Substitutions in a minibinder against ribosomal protein uS17

The target is small ribosomal subunit protein uS17 from Desulfurellales.

Target sequence: MSKLIKEGVVVSDKMDKTIVVEVETLIEHPKFHKYIKRRKKFKVHDEKNEARKGDRVKFIECRPISKDKHFRLLEITEKYVGLGDER

Starting binder, 90 residues: SEEEYERALRLMEEVRELQRRAARLLERLVRRDGEDSEAARRAREKLQRIWRRLRDGLDAAKSYREKAEVFEEAARALRELIEEIERELQ

Backbone model:
Amino acid sequence: MSKLIKEGVVVSDKMDKTIVVEVETLIEHPKFHKYIKRRKKFKVHDEKNEARKGDRVKFIECRPISKDKHFRLLEITEKYVGLGDER
Amino acid sequence: SEEEYERALRLMEEVRELQRRAARLLERLVRRDGEDSEAARRAREKLQRIWRRLRDGLDAAKSYREKAEVFEEAARALRELIEEIERELQ
Repeated sequence: MSKLIKEGVVVSDKMDKTIVVEVETLIEHPKFHKYIKRRKKFKVHDEKNEARKGDRVKFIECRPISKDKHFRLLEITEKYVGLGDER
Repeated sequence: SEEEYERALRLMEEVRELQRRAARLLERLVRRDGEDSEAARRAREKLQRIWRRLRDGLDAAKSYREKAEVFEEAARALRELIEEIERELQ
């Protein structure tokens, strides 16, 4: 019951049933009294290969599926919509 | 052309807005009736079909004019879905 839902943007969908999701958080800089961005990437299990690069998704910690994969996809919250090749 | 690009961009932004609005309404429906309700399942299925058609259409489109047409179709479908969910929530 202490597992938290995480949300971020898919930055890679190259692997079968696996996406890489980048989560951005704000932390207070210890010296400058202002917030800075911290980004962390997570390997997330996508059983049905539903998510694509650019999608915004929710995912949650789960029992390890592999050494590097302890998260699974919960849902796609916003599908990427773009004009093309700037990604 | 630049006019075609600008039209595609405006329609893209409209689709993004409609997606967010549909998602908010679907969330309200799920909260009221549960994820497994007939109305919630039907709405989610329609949203997924809209996303699939949008993806396939954009993959096939070869010009900004064609992309604009794909976005226009998606916007119409999203507006219809939004209206359907709103009726369910009444």

All structures and binding effects described here are computed predictions, not measurements.

The first mutant, R16V in helix 1 of the binder, is a poorer predicted binder than the starting design. It trades a long, charged side chain for a short, branched hydrophobic one. Neither sequence can be placed on the target with confidence, so contacts cannot explain the difference. The starting design remains the current lead.

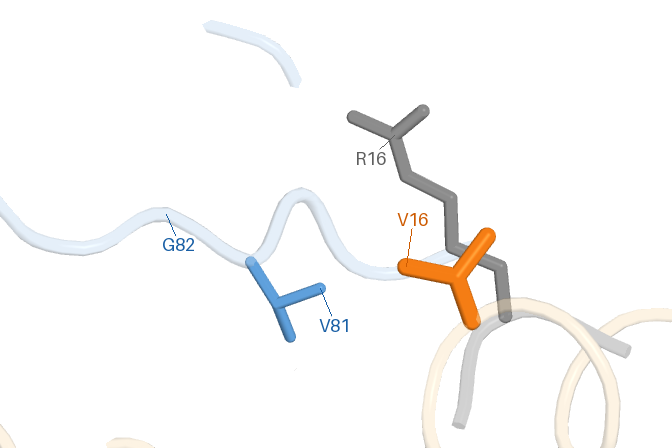
R16V near target V81 and G82, with the old side chain in gray, the new one in orange and the target's residues in blue. Each close-up shows one of several predicted models, with close polar atoms joined by dashes; some don't hold up in repeat predictions, and the text doesn't count them.

L58Q, in helix 2, gives a better predicted binder. With leucine the binding mode is uncertain, whereas Q58 hydrogen bonds to the backbone of target Y80 and G82 and rests against V81. A loop often leaves backbone groups without partners, and a glutamine amide can donate and accept hydrogen bonds where leucine can do neither. This probably helps settle the binder on the target. The mutant becomes the current lead.

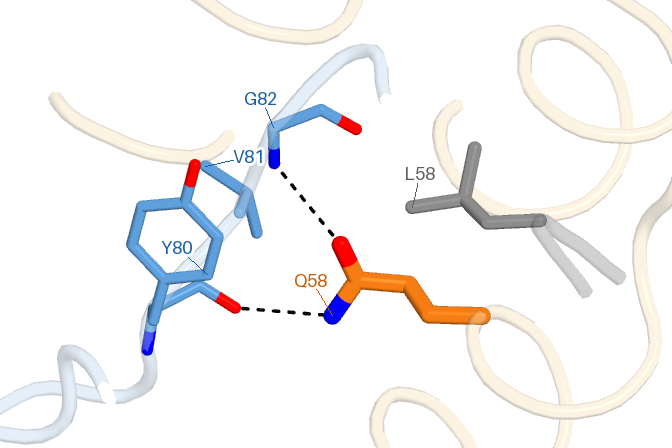
L58Q with target Y80, V81 and G82.

Adding L47R, also in helix 2, makes a better predicted binder again. L47 has no consistent partner, but arginine forms a salt bridge with E75 on a target strand, a likely source of the gain. Binder W51 also acquires a hydrogen bond to the backbone of target I76 while leaving T77, and binder K67 loses its bond to the G82 backbone. The current lead now carries L58Q+L47R.

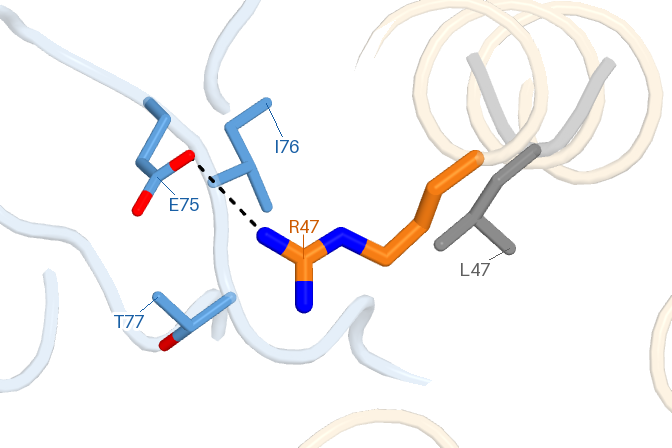
L47R with target E75, I76 and T77.

The double mutant Y5L+R47E is a far poorer predicted binder than the current lead and has no reliable docked position. In the lead, Y5 of helix 1 lies against target L83 and R87, and R47 pairs with target E75. Leucine offers less surface than tyrosine, and glutamate would put a negative charge beside another. Either could hurt, and this mutant cannot separate them.

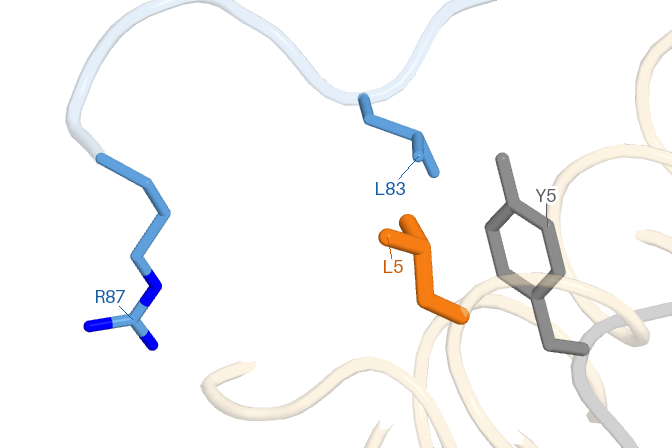
The Y5L substitution of Y5L+R47E, with target L83 and R87.

W51L, in helix 2, also yields a far poorer predicted binder. The tryptophan packs against target I76 and K79 and hydrogen bonds to the I76 backbone. Leucine is smaller and lacks a side-chain donor, and with it the complex is no longer confidently modelled. At this stage the interface appears to depend on the tryptophan, which is kept.

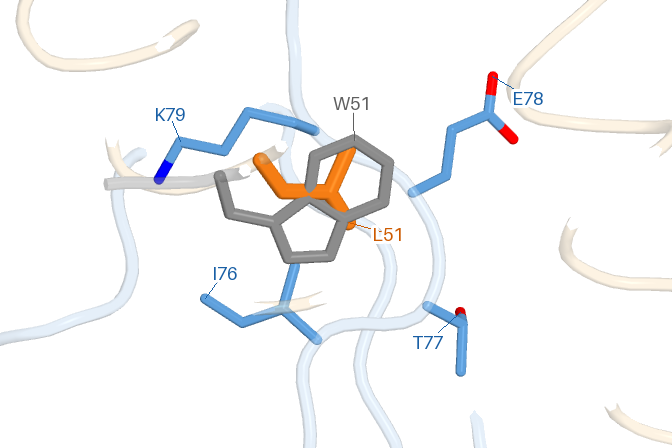
W51L laid onto the earlier design's pose, with target I76, T77, E78 and K79.

With K67E in helix 3, the design is a poorer predicted binder. The lysine contacts target L83 and forms a salt bridge with E86. Glutamate stays against L83 and bonds to the G84 backbone, but cannot pair with E86. Binder L54 loses target K79 and V81, and binder R55 loses K79. New packing by binder V15, R47 and Q48 apparently does not make up for these losses.

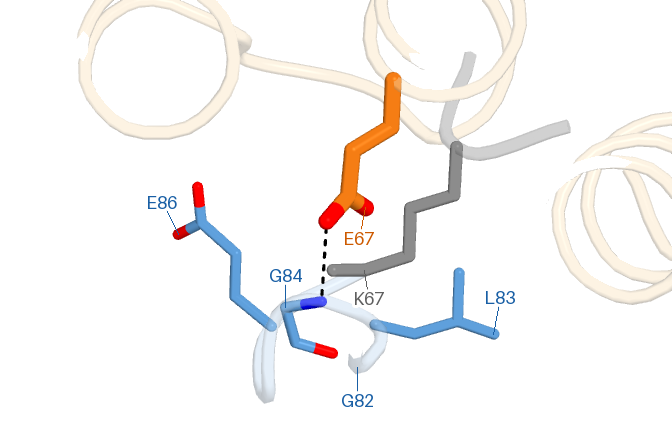
K67E with target G82, L83, G84 and E86.

R16E leaves predicted binding about the same. Arginine and glutamate both lie against target V81, which suggests that this contact uses the hydrocarbon part of the side chain and cares little about its charge. Binder K67 gains a hydrogen bond to the target L83 backbone without evident benefit, and the current lead keeps R16.

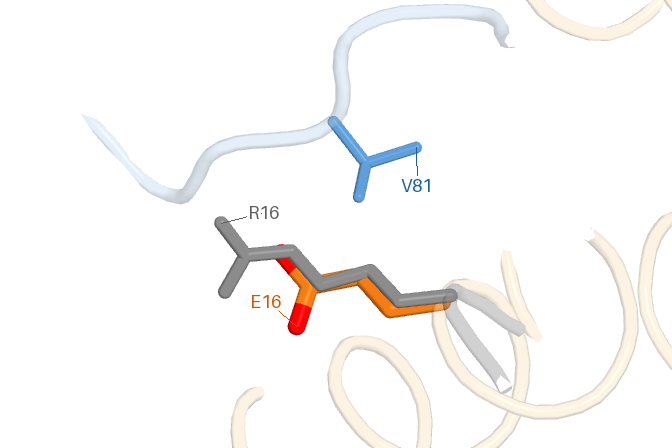
R16E with target V81.

Q19D, in helix 1, produces a far poorer predicted binder. Q19 packs along target E78 and K79 and hydrogen bonds to the K79 backbone. Aspartate is shorter, lacks the amide donor and would bring negative charge near E78. Any of these may contribute, though the mutant's placement is too uncertain to tell which.

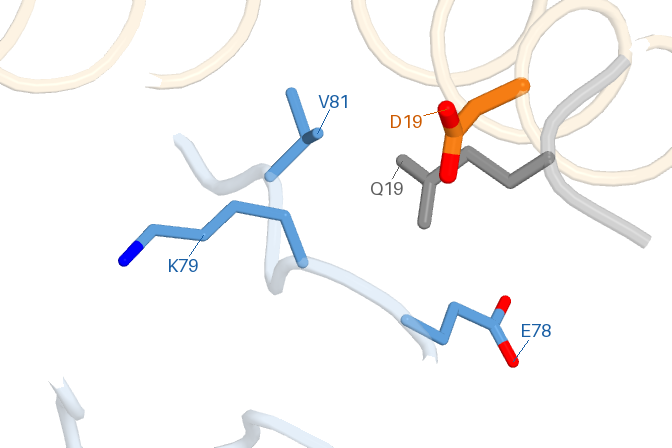
Q19D with target E78, K79 and V81.

The L54H mutant, altered in helix 2, is a poorer predicted binder. Leucine sits against target K79 and V81, while histidine only grazes K79. The binder also loses the hydrogen bonds from W51 to target I76 and from Q58 to Y80, along with R55's packing on K79, although V15 now meets V81 and Q48 bonds to the I76 backbone. A polar ring seems to fit this greasy spot less well than leucine.

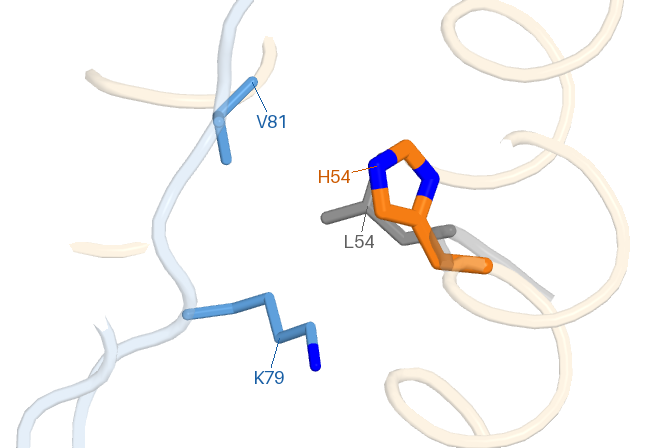
L54H with target K79 and V81.

K67L makes a far poorer predicted binder, with no dependable binding mode. Like glutamate, leucine cannot form the lysine's salt bridge with target E86, so both results are consistent with a preference for positive charge here. The contacts do not explain why leucine fares so much worse.

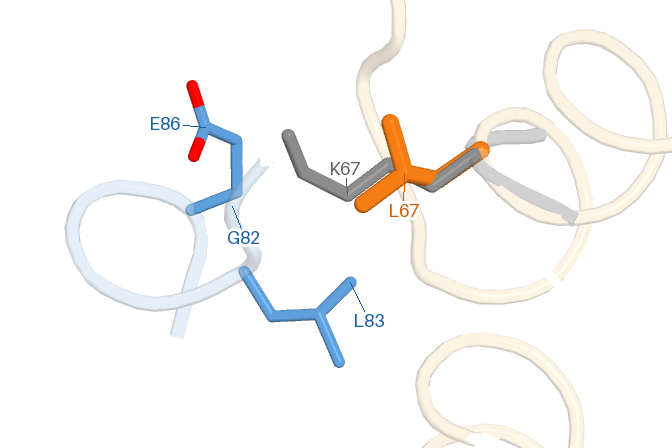
K67L laid onto the earlier design's pose, with target G82, L83 and E86.

Predicted binding is essentially unchanged by R55T in helix 2. The arginine packs against target R52 and K79, close to the like charge of R52. Threonine keeps the packing, removes that repulsion and hydrogen bonds to K79, while binder K67 regains its bond to target G82. These changes look favorable but bring no clear gain, so R55 stays.

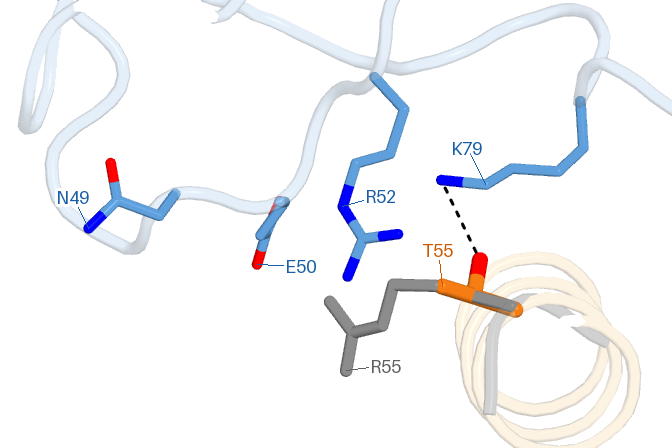
R55T with target N49, E50, R52 and K79.

R47A is a poorer predicted binder than the current lead. Alanine gives up the salt bridge with target E75 and finds no lasting contact of its own. Binder Q48 and R55 gain hydrogen bonds to the backbone of target I76 and E50, respectively, and binder D59 pairs with target R87, yet the loss stands. Together with L47R, this argues that the pairing with E75 matters.

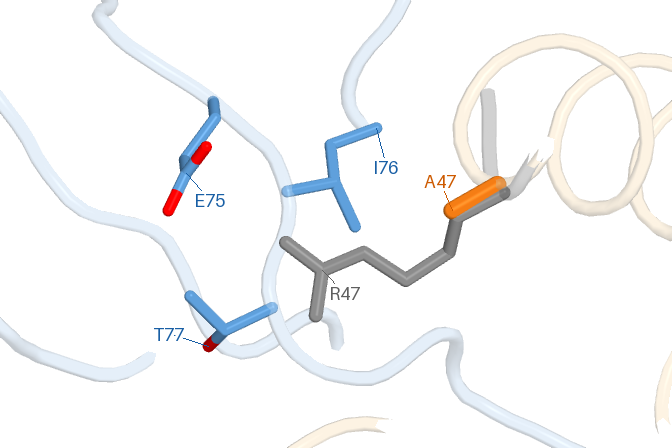
R47A with target E75, I76 and T77.

K62N, in a binder loop, is neither a better nor a poorer predicted binder. Both side chains merely brush target E86, so there is probably little to lose. Binder W51 picks up packing on target T77, and the current lead is unchanged.

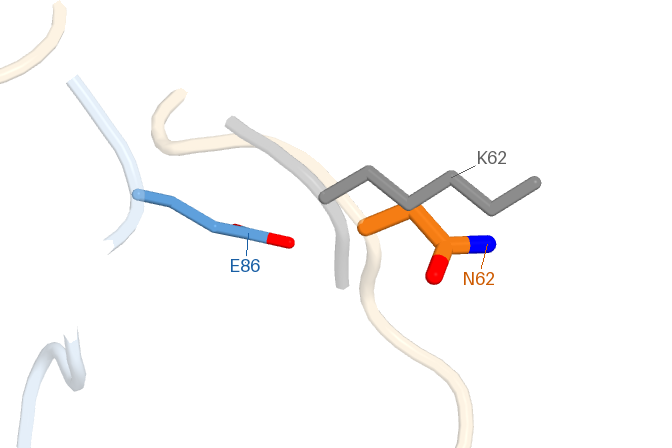
K62N with target E86.

Combining V30Y+E35Y gives a better predicted binder. Neither V30 in helix 1 nor E35 in the following loop has a regular target contact. Both tyrosines hydrogen bond to target E75, and Y35 also packs against L74. Tyrosine can span a gap with its ring and offer a hydroxyl to a carboxylate, so the pair plausibly extends the interface along this strand. Their separate contributions are unknown, and both enter the current lead.

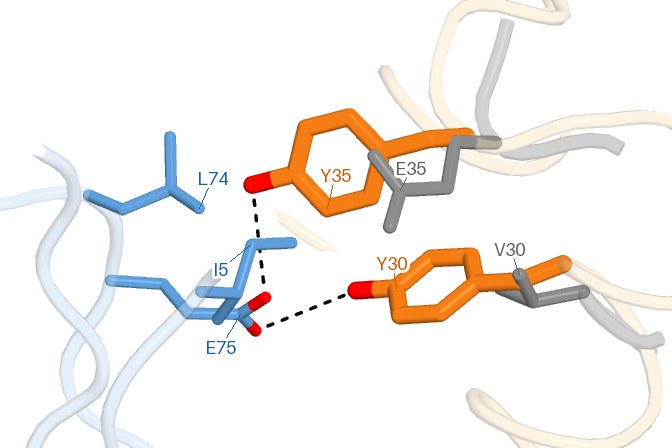
V30Y+E35Y with target I5, L74 and E75.

On this new lead, W51L leaves predicted binding about level. Leucine retains the packing on target I76 and K79 but not the backbone hydrogen bond. Binder R47 gains contact with target T77 and binder K67 bonds to G82, while Y35 slips off L74. The same substitution was very costly before the tyrosines arrived, so their added grip may reduce the dependence on tryptophan. A substitution's effect can depend on the rest of the sequence. W51 is retained.

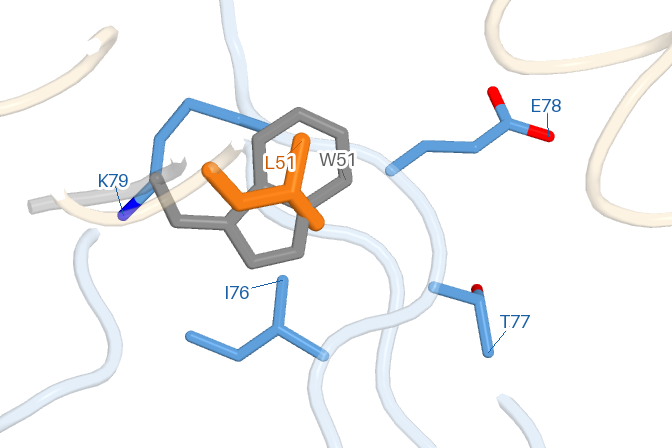
W51L in the tyrosine-bearing lead, with target I76, T77, E78 and K79.

R55D+F71Q makes no appreciable difference to predicted binding. D55 replaces an arginine's repulsion with salt bridges to target R52 and K79. In helix 3, however, Q71 loses the phenylalanine's packing on target V81 and L83, and the binder's own R52 loses its salt bridge with target E50. Gains and losses may cancel, or each may be small. Neither substitution is carried forward.

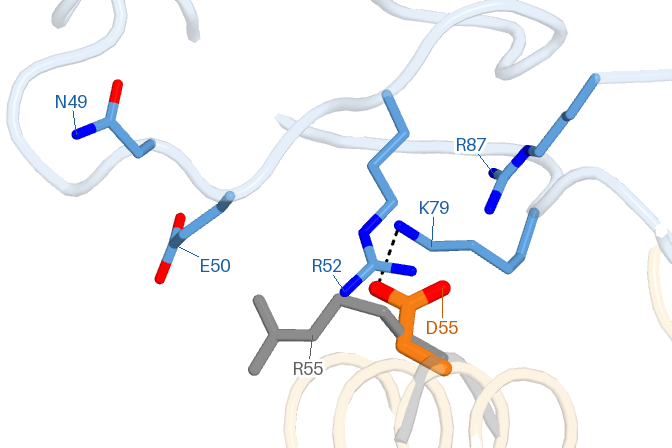
The R55D substitution of R55D+F71Q, with target N49, E50, R52, K79 and R87.

L26M, in helix 1, is about as good a predicted binder as the current lead. Neither side chain maintains contact with the target, so little effect is expected from this conservative exchange. Binder Y35 loses its packing on target L74 without a clear penalty, and L26 stays.

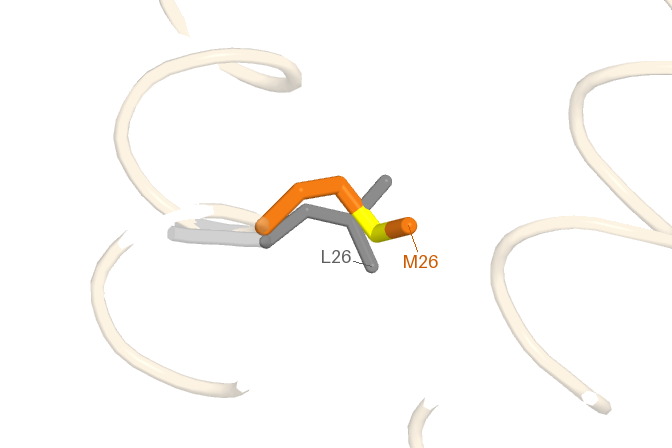
L26M, with no target residue close enough to be drawn.

The best design overall carries V30Y+E35Y+L47R+L58Q. It is a far better predicted binder than the starting design, and its interface is modelled with confidence.

Final binder: SEEEYERALRLMEEVRELQRRAARLLERLYRRDGYDSEAARRAREKRQRIWRRLRDGQDAAKSYREKAEVFEEAARALRELIEEIERELQ

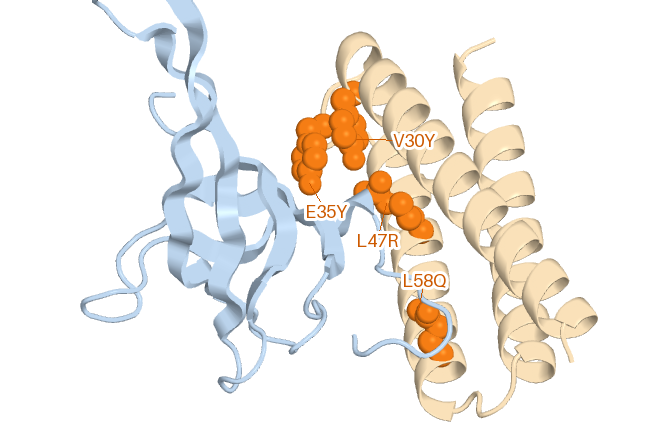
The final complex, with the target in pale blue, the binder in pale orange and the side chains that differ from the start as orange spheres.

The predictions favor a binder that follows the target from L74 to L83. At the strand end, target E75 wants a positive partner and hydrogen bond donors, supplied by binder R47 and the Y30 and Y35 pair. Along the loop, the backbone of target K79, Y80 and G82 suits the amides of binder Q19 and Q58. Between them, target I76, K79 and V81 favor hydrophobic packing from binder positions 51 and 54, with leucine able to replace W51 only once the tyrosines are present. Binder Y5, L9, M12, Y64, K67 and F71 cover target L83, and lysine is the favored residue among those tried at 67, although its salt bridge with E86 is absent from the final model.

The predictions argue against shortening Q19 to aspartate, putting histidine at 54, or removing the positive charge at 47 or 67. Binder positions 26, 55 and 62 tolerate the substitutions tried, as does 16 with glutamate, but extra contacts alone do not ensure better predicted binding.